# Reading a Binder Against a Bacterial Phosphohydrolase

The target is a bacterial phosphohydrolase, possibly one domain of the full protein.

Target sequence: MSDWLNRAMACAAIYHAGQTDKAGQDYIFHLKRVADRLSGDDQAVAWLHDIIEDTCYRMASLQQAFPVHIANAVDAMTKRGGESYATYLNRVKTNDMALRVKLADIADNSDPERLAKLDEKTRQRLKKKYETALEILLQEGE

Starting binder sequence: QLAHDPNYYEFLNQISEKEMKEIFKKTAERVKKFMKKNPNATPEEIDEFALKAFYEIASEFEKKFEEFKKALR

Folding the sequences together gives this model.
Amino acid sequence: MSDWLNRAMACAAIYHAGQTDKAGQDYIFHLKRVADRLSGDDQAVAWLHDIIEDTCYRMASLQQAFPVHIANAVDAMTKRGGESYATYLNRVKTNDMALRVKLADIADNSDPERLAKLDEKTRQRLKKKYETALEILLQEGE
Amino acid sequence: QLAHDPNYYEFLNQISEKEMKEIFKKTAERVKKFMKKNPNATPEEIDEFALKAFYEIASEFEKKFEEFKKALR
Repeated sequence: MSDWLNRAMACAAIYHAGQTDKAGQDYIFHLKRVADRLSGDDQAVAWLHDIIEDTCYRMASLQQAFPVHIANAVDAMTKRGGESYATYLNRVKTNDMALRVKLADIADNSDPERLAKLDEKTRQRLKKKYETALEILLQEGE
Repeated sequence: QLAHDPNYYEFLNQISEKEMKEIFKKTAERVKKFMKKNPNATPEEIDEFALKAFYEIASEFEKKFEEFKKALR
């Protein structure tokens, strides 16, 4: 077993403290559900996948605390300011670990029970967003 | 303890969401106290303290869970 999973959970506990999802539930439960769909070091990436984007944790700190393959996957999954969604998803595709984690992330976000807790406008917008995302992520890139 | 790998992720699968939330909340609170007492702590020192705090807190819950299971036998 990798110590990286325990370390990733500890980081999530600190840096996502007090954060909630769109339905008002603690954000850590989303992270656990994403990790539950994965195995090995992919699970550590699942716990860390929004930490740079959504918290004050910096990539330099992540690179120091975690091995390069985990840090690179989290970096690939971190959308840049001003970046189109398509450009972001095409970067995710270049990293196999990031791709597996992103697909698990979308699967949790598009769970019908979770979407049912949202108003109709938001639900339809997110369904379309995730459908478009899957088209990009799963298209054969040759 | 024994030379077994820590299995705290698998332990989270065995407990309630309330207990999981408590482990994570206590970890964050302990680290917050550490940062107050150590305002010059580096990000590396904070992350290492967080890992240690997580281990200590998770192991306390694991011990209680194992004693509960023994009591049910």

Treat every structure, contact and binding effect below as a prediction derived from computed models, not as a measurement.

## 1. E48I and F54V

The starting design is the current lead. Both mutations fall in binder helix 3. E48 forms a salt bridge with the target's R7, and F54 packs against target residues N6, M9 and A10. Isoleucine removes the charge; valine replaces an aromatic ring with a small branched side chain.

If we make E48I and F54V together, do we lose affinity?

Result: Yes, affinity is predicted to fall, and by a large margin. The model no longer settles on a trustworthy pose, so there are no new contacts to read. A likely reason is the loss of a charge partner for R7 together with the loss of aromatic bulk, though the pair cannot be separated. The lead stays as it was.

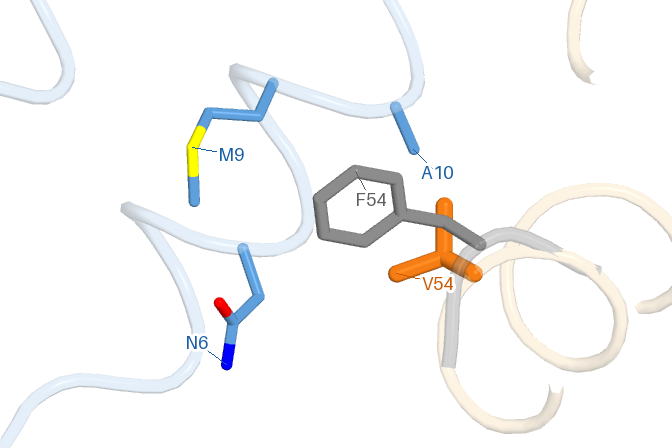
F54V, with the old side chain in gray, the new one in orange and target residues N6, M9 and A10 in blue; the variant is laid onto the earlier design's pose. These views use one predicted model apiece and draw its polar contacts as dashes; the text counts only contacts that most of the models share.

## 2. N13G and K21H

N13, in binder helix 1, hydrogen-bonds to the target's K32. K21, in helix 2, packs on target D26 and forms a salt bridge with it. Glycine has no side chain to offer, and histidine is mostly uncharged at neutral pH.

Do N13G and K21H leave the binding affinity of the binder intact?

Result: No, affinity is predicted to drop sharply. The new residues cannot be placed with confidence. Perhaps D26 misses a full positive charge, but N13G may matter as much. Neither mutation is kept.

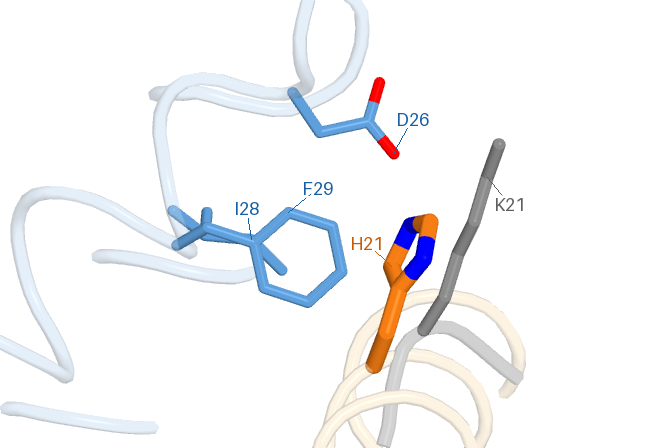
K21H beside target residues D26, I28 and F29.

## 3. E17I and L51F

E17, in binder helix 2, packs against the target's F29. L51, in helix 3, packs on target N6 and R7. Isoleucine trades charge for a greasy side chain, while phenylalanine is larger than leucine and aromatic.

After E17I and L51F, how well does this binder bind?

Result: Probably much less well than before. The modelled complex loses its definition. The extra bulk of phenylalanine may not fit where leucine sat, but this design does not show which mutation does the harm. The current lead is unchanged.

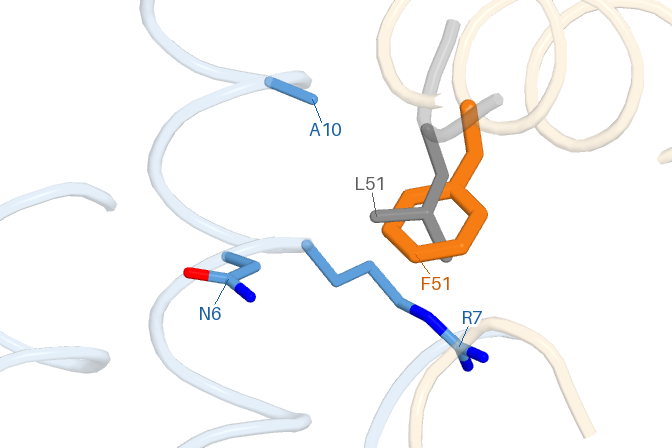
L51F beside target residues N6, R7 and A10.

## 4. Y9K and L12Q

Both residues sit in binder helix 1. Y9 packs on target L5, M9, K32, A35, Q43 and W47, and its side chain hydrogen-bonds to D36, at both the side chain and the backbone. L12 packs on the target's K32. Lysine replaces the ring with a charged chain, and glutamine makes position 12 polar.

Is the Y9K, L12Q variant worse at binding the target than the current lead?

Result: Yes, it is predicted to be far worse. No reliable arrangement of the two chains emerges. Lysine cannot supply the aromatic surface that Y9 offers to so many neighbors, which is a plausible cause, although L12Q may contribute. The lead carries on without either mutation.

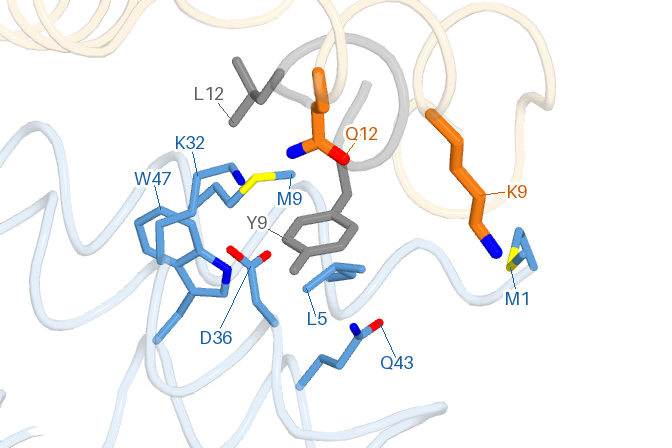
Y9K and L12Q laid onto the earlier design's pose, with target residues M1, L5, M9, K32, D36, Q43 and W47.

## 5. D5P and M20K

D5 lies in the loop before binder helix 1 and has no steady contact with the target. M20, in helix 2, packs on target I28, F29, K32 and W47. Proline stiffens the backbone; lysine puts a positive charge where a greasy side chain was.

Do D5P and M20K disrupt the binder's association with the target?

Result: Yes, association is predicted to be severely disrupted. The model offers no dependable pose. Lysine probably suits this largely hydrophobic spot poorly, and it also brings like charge near K32, but a part for D5P cannot be excluded. Both mutations are dropped.

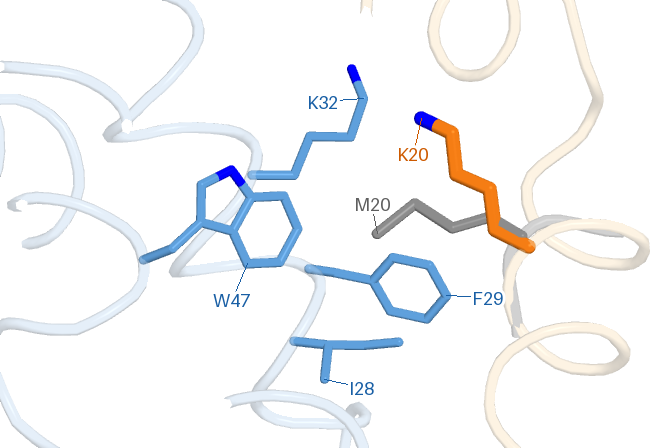
M20K laid onto the earlier design's pose, with target residues I28, F29, K32 and W47.

## 6. D5V and F24L

D5, the loop residue without a steady target contact, becomes a greasy valine. F24, in binder helix 2, packs on target M9, A13, I28 and W47; leucine keeps it hydrophobic but removes the ring.

If we make D5V and F24L, do we lose affinity?

Result: Yes, a large loss of affinity is predicted. Where the new side chains would rest is unclear. Losing the aromatic ring at position 24 could leave its hydrophobic neighbors less well covered, but the two mutations came together. The current lead stands.

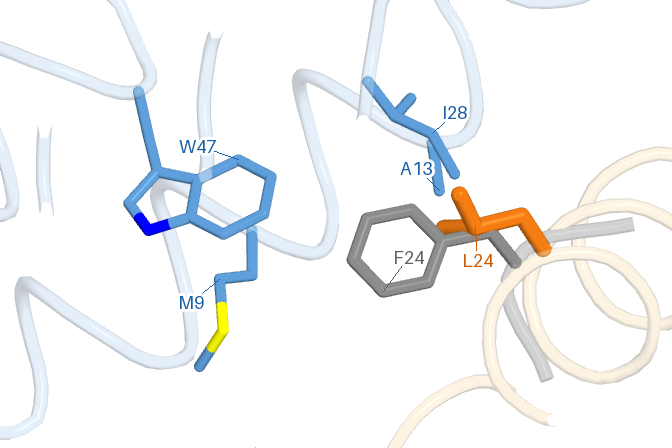
F24L laid onto the earlier design's pose, with target residues M9, A13, I28 and W47.

## 7. Y8N and F11N

Both are in binder helix 1. Y8 packs against the target's N6, whereas F11 has no steady contact with the target. Each aromatic side chain becomes a small polar asparagine.

Does the Y8N, F11N pair leave the binding affinity of the binder intact?

Result: No, affinity is predicted to drop heavily. The complex is not modelled with confidence. F11 may help hold the binder's own fold together, since it is hydrophobic yet not in steady contact with the target, but the contacts alone do not settle the matter. The lead is not altered.

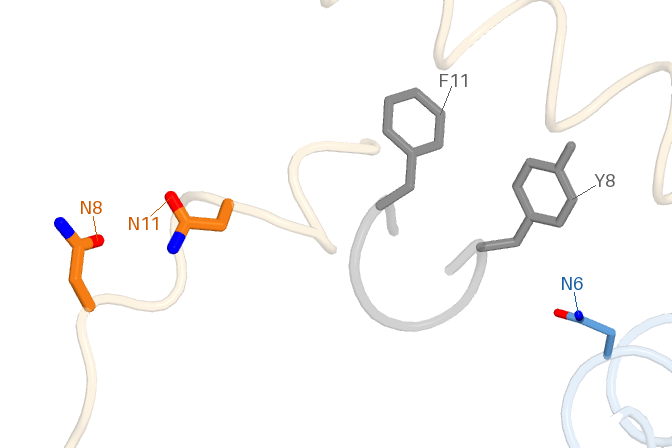
Y8N and F11N laid onto the earlier design's pose, with target residue N6.

## 8. F24L and L51A

F24L returns with a different partner. F24, in binder helix 2, packs on target M9, A13, I28 and W47. L51, in helix 3, packs on target N6 and R7, and alanine cuts it down to a stub.

After F24L and L51A, how well does this binder bind?

Result: Probably far less well than before. Again the model finds no pose to rely on. Both changes remove hydrophobic bulk, which may be the common fault, though neither is tested alone. The design is set aside.

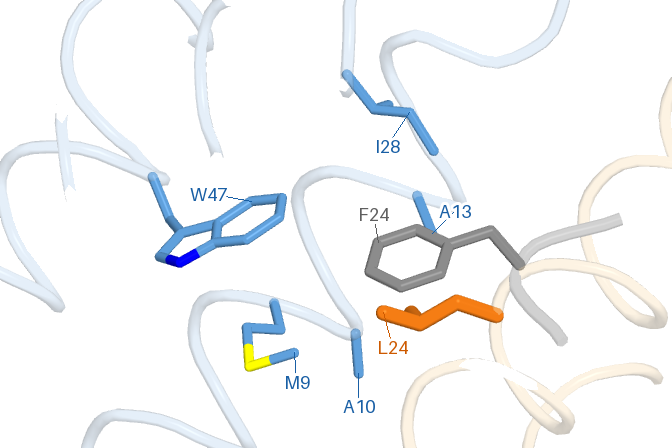
F24L beside target residues M9, A10, A13, I28 and W47.

## 9. K21P and Y55F

K21, in binder helix 2, has its salt bridge and packing with target D26. Y55, in helix 3, hydrogen-bonds to target D3 and packs on N6. Phenylalanine keeps the ring of Y55 but lacks the hydroxyl.

Is the K21P, Y55F variant worse at binding the target than the current lead?

Result: Yes, it is expected to be much worse. The predicted pose falls apart into uncertainty. Proline is a poor fit inside a helix and also lacks lysine's charge, so K21P is a reasonable suspect, but Y55F is not cleared. Neither goes forward.

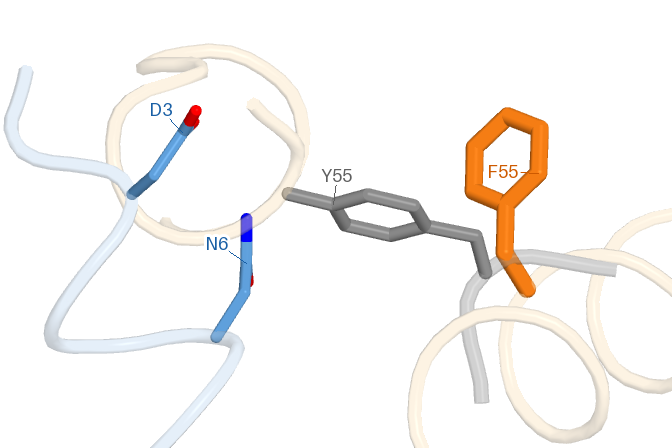
Y55F laid onto the earlier design's pose, with target residues D3 and N6.

## 10. Y8F and L51M

Y8, in binder helix 1, packs on target N6; phenylalanine only removes its hydroxyl. L51, in helix 3, packs on target N6 and R7; methionine is also hydrophobic, but longer and more flexible.

Do Y8F and L51M disrupt the binder's association with the target?

Result: Yes, association is predicted to be strongly disrupted. No secure set of contacts replaces the old one. Both swaps are mild on paper, and the contacts do not explain so large a loss. The current lead remains.

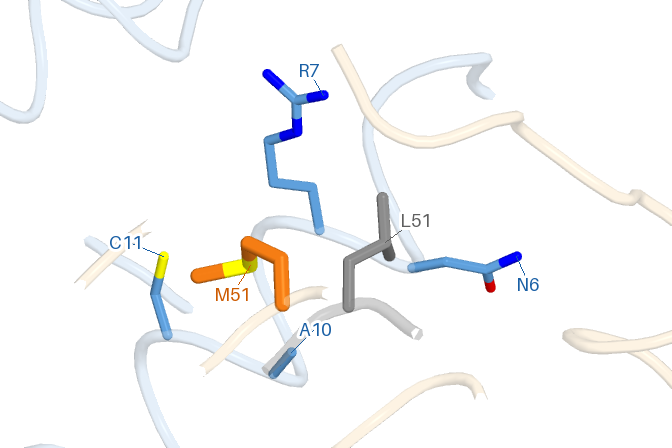
L51M beside target residues N6, R7, A10 and C11.

## 11. E17M and E48W

E17, in binder helix 2, packs on the target's F29. E48, in helix 3, makes the salt bridge with target R7. Both acidic residues become hydrophobic, and tryptophan is also much bulkier.

If we make E17M and E48W, do we lose affinity?

Result: Yes, affinity is predicted to fall by a wide margin. The modelled placement is too uncertain to interpret. The loss of negative charge opposite R7 is a likely contributor, with E17M's share unknown. The lead keeps both glutamates.

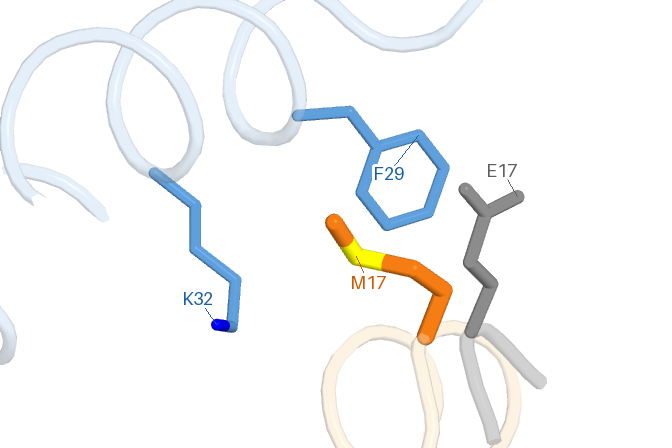
E17M beside target residues F29 and K32.

## 12. Y9T and F24N

Y9, in binder helix 1, packs on target L5, M9, K32, A35, Q43 and W47 and hydrogen-bonds to D36. F24, in helix 2, packs on M9, A13, I28 and W47. Two aromatic residues give way to small polar ones.

Does the Y9T, F24N pair leave the binding affinity of the binder intact?

Result: No, affinity is predicted to drop drastically. The model cannot place the binder convincingly. Threonine and asparagine are probably too small and too polar to replace the two rings, whose separate shares remain unknown. Nothing is carried forward.

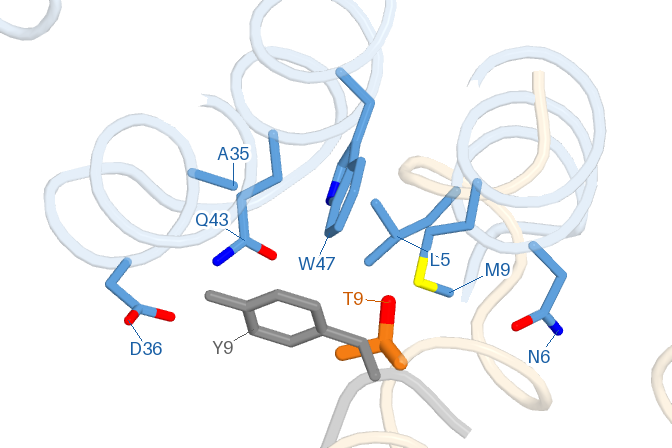
Y9T laid onto the earlier design's pose, with target residues L5, N6, M9, A35, D36, Q43 and W47.

## 13. V31L and F54I

V31, in binder helix 2, packs on the target's I14. F54, in helix 3, packs on target N6, M9 and A10. Both positions stay hydrophobic, but leucine is larger than valine, and isoleucine has no ring.

After V31L and F54I, how well does this binder bind?

Result: Probably much less well than before. The pose is no longer well determined. The missing ring at position 54 may matter, but V31L is a possible cause too. The current lead is retained.

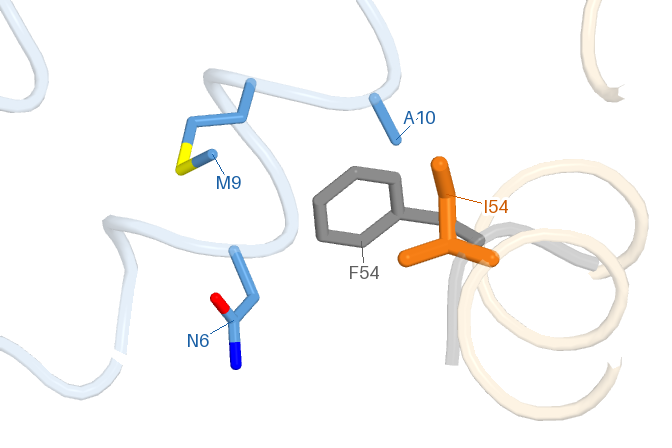
F54I beside target residues N6, M9 and A10.

## 14. D47N and E48Q

These neighbors sit in binder helix 3. D47 hydrogen-bonds to target Y15 and Y57 and packs on Y57, while E48 holds its salt bridge with R7. Each mutation swaps an acid for its neutral amide.

Is the D47N, E48Q variant worse at binding the target than the current lead?

Result: Yes, it is predicted to be far worse. N47 now only grazes target R7 and C11, and Q48 has no lasting contact. E44 picks up a salt bridge with R7 and P43 packs on S61, but Y9 loses Q43 and M20 loses I28 and W47. Removing two negative charges probably weakens the hold of helix 3. The lead is unchanged.

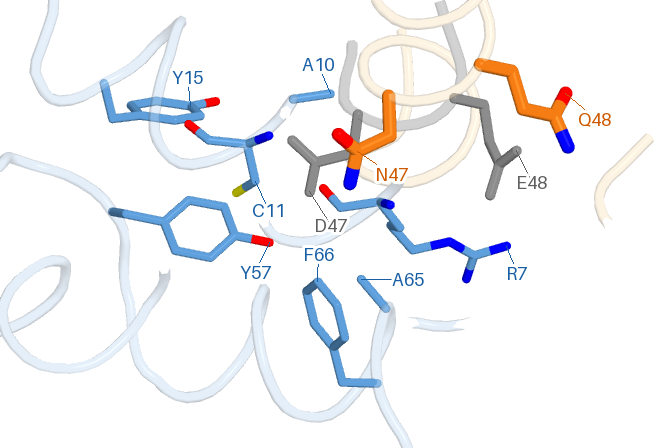
D47N and E48Q beside target residues R7, A10, C11, Y15, Y57, A65 and F66.

## 15. D5S and Y9F

D5, in the loop before binder helix 1, has no steady target contact. Y9, in helix 1, packs on target L5, M9, K32, A35, Q43 and W47 and hydrogen-bonds to D36. Serine is small and uncharged; phenylalanine keeps the ring and drops the hydroxyl.

Do D5S and Y9F disrupt the binder's association with the target?

Result: No, association is predicted to be promoted. F9 gives up the hydrogen bonds and the packing on K32, but still packs on L5, M9, A35, Q43 and W47, and now on D36. S5 lightly touches target D3, and L12 gains packing on W47. A purely hydrophobic ring may suit this pocket, though D5S could share the credit. Both mutations join the current lead.

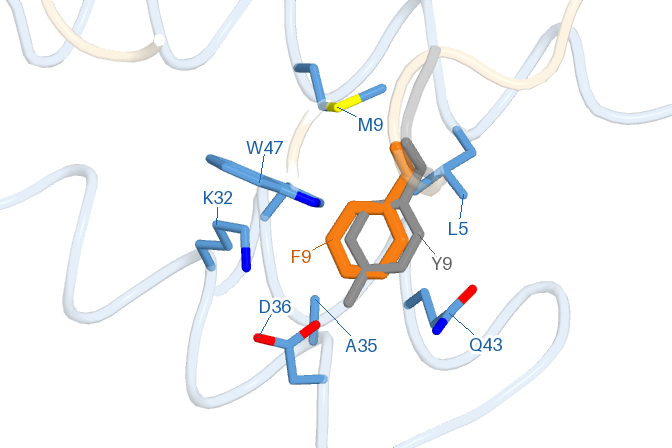
Y9F beside target residues L5, M9, K32, A35, D36, Q43 and W47.

## 16. Y8K and A28V

Working from the new lead, Y8 in binder helix 1 packs on target N6 and hydrogen-bonds to it through its own backbone. A28, in helix 2, packs on target I14. Lysine brings a flexible charge; valine adds a little bulk.

If we make Y8K and A28V, do we lose affinity?

Result: Yes, affinity is predicted to fall. V28 keeps I14 and adds A17, but K8 has only a faint contact with N6. F9 loses L5, M9 and A35, taking up N6 instead; K21 gains F29 and F54 gains N6. The weakened packing of F9 is a plausible reason, whichever mutation causes it. The lead keeps Y8 and A28.

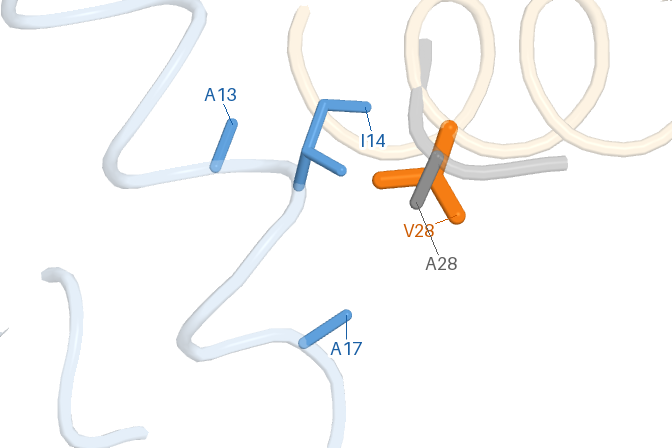
A28V beside target residues A13, I14 and A17.

## 17. E44A and Y55K

Both residues are in binder helix 3. In the current lead, E44 has no steady target contact, while Y55 hydrogen-bonds to target D3 and packs on N6. Alanine removes a charge, and lysine adds one of the opposite sign.

Do E44A and Y55K leave the binding affinity of the binder intact?

Result: No, affinity is actually predicted to increase. K55 forms a salt bridge with D3, A44 brushes Q64, and F54 gains packing on N6. Pairing a positive side chain with acidic D3 is a sensible explanation, but E44A may also help. Both mutations are carried forward.

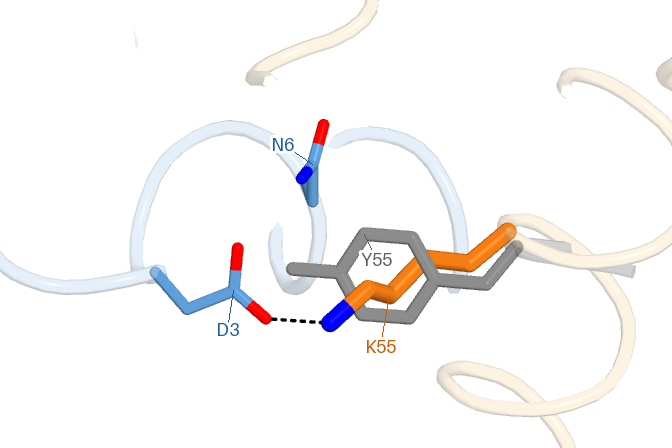
Y55K beside target residues D3 and N6.

## 18. K25R and S59G

K25, in binder helix 2, and S59, in helix 3, have no steady contact with the target. Arginine keeps the positive charge, whereas glycine removes a small polar side chain.

After K25R and S59G, how well does this binder bind?

Result: Probably about as well as before. Neither new residue gains a steady target contact, although K55 now packs on N6 as well. Changes this far from the interface would be expected to matter little. The current lead is kept without them.

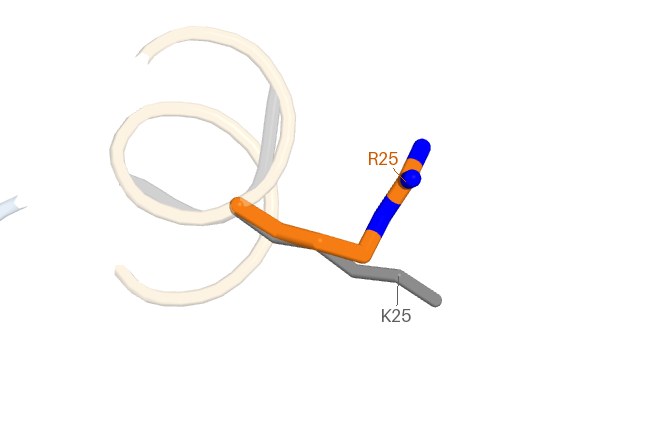
K25R, with no target residue close enough to be drawn.

## 19. Y8N and N13S

Both residues are in binder helix 1. Y8 hydrogen-bonds to target N6 through its backbone, and the side chain of N13 hydrogen-bonds to target K32 and D36. Asparagine and serine are both smaller than what they replace.

Is the Y8N, N13S variant worse at binding the target than the current lead?

Result: Yes, it is predicted to be worse. N8 makes slight contact with S2 and N6, and S13 just reaches K32. The backbone bond to N6 passes from P6 to N7, and F9 trades L5 and M9 for N6, while L12 gains M9. Serine's shorter side chain may explain the weaker hold at position 13, but the shift around F9 could matter as much. Neither mutation is adopted.

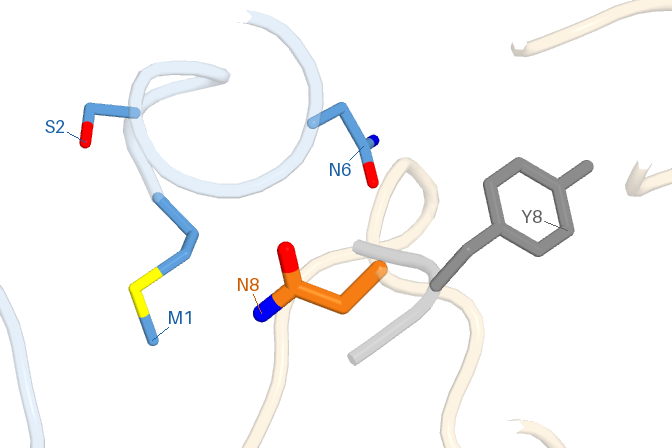
Y8N, with the old binder laid onto the new pose and target residues M1, S2 and N6.

## The overall best

The best design is the lead that emerged from design 17. It carries D5S, Y9F, E44A and Y55K, and is predicted to bind far better than the starting design.

Final binder sequence: QLAHSPNYFEFLNQISEKEMKEIFKKTAERVKKFMKKNPNATPAEIDEFALKAFKEIASEFEKKFEEFKKALR

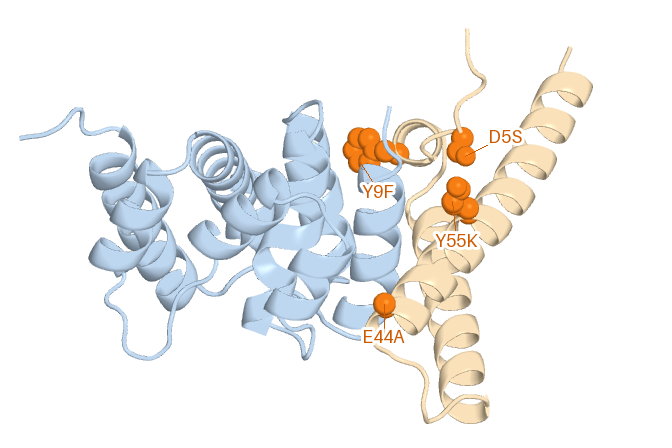
The whole final complex, with the target in pale blue, the binder in pale orange and the side chains that differ from the start as orange spheres.

## What this target wants from a binder

The predictions favor a hydrophobic core built from binder helices 1 and 2. Position 9 appears to want an aromatic ring: phenylalanine appears in an improved design, while lysine and threonine appear in much weaker ones. F24 packs nearby, and designs with leucine or asparagine there fare badly. M20 and L12 complete this patch around target W47 and K32, and polar replacements are best avoided, although each was tried only alongside another mutation.

Around this core, charge should match charge. The predictions favor a positive residue at 21 facing D26 and lysine at 55 facing D3, with acids kept at 47, near Y15 and Y57, and at 48, facing R7. N13 is worth keeping for its bonds to K32 and D36.

On helix 3, L51 and F54 look sensitive even to other hydrophobic side chains. Y8 and E17 also seem best left alone, for reasons the contacts do not make clear. At position 5, serine accompanies a gain, while proline and valine accompany losses. Because every design pairs two mutations, these remain leanings rather than proofs. Positions facing away from the target, such as 25 and 59, appear to offer more freedom.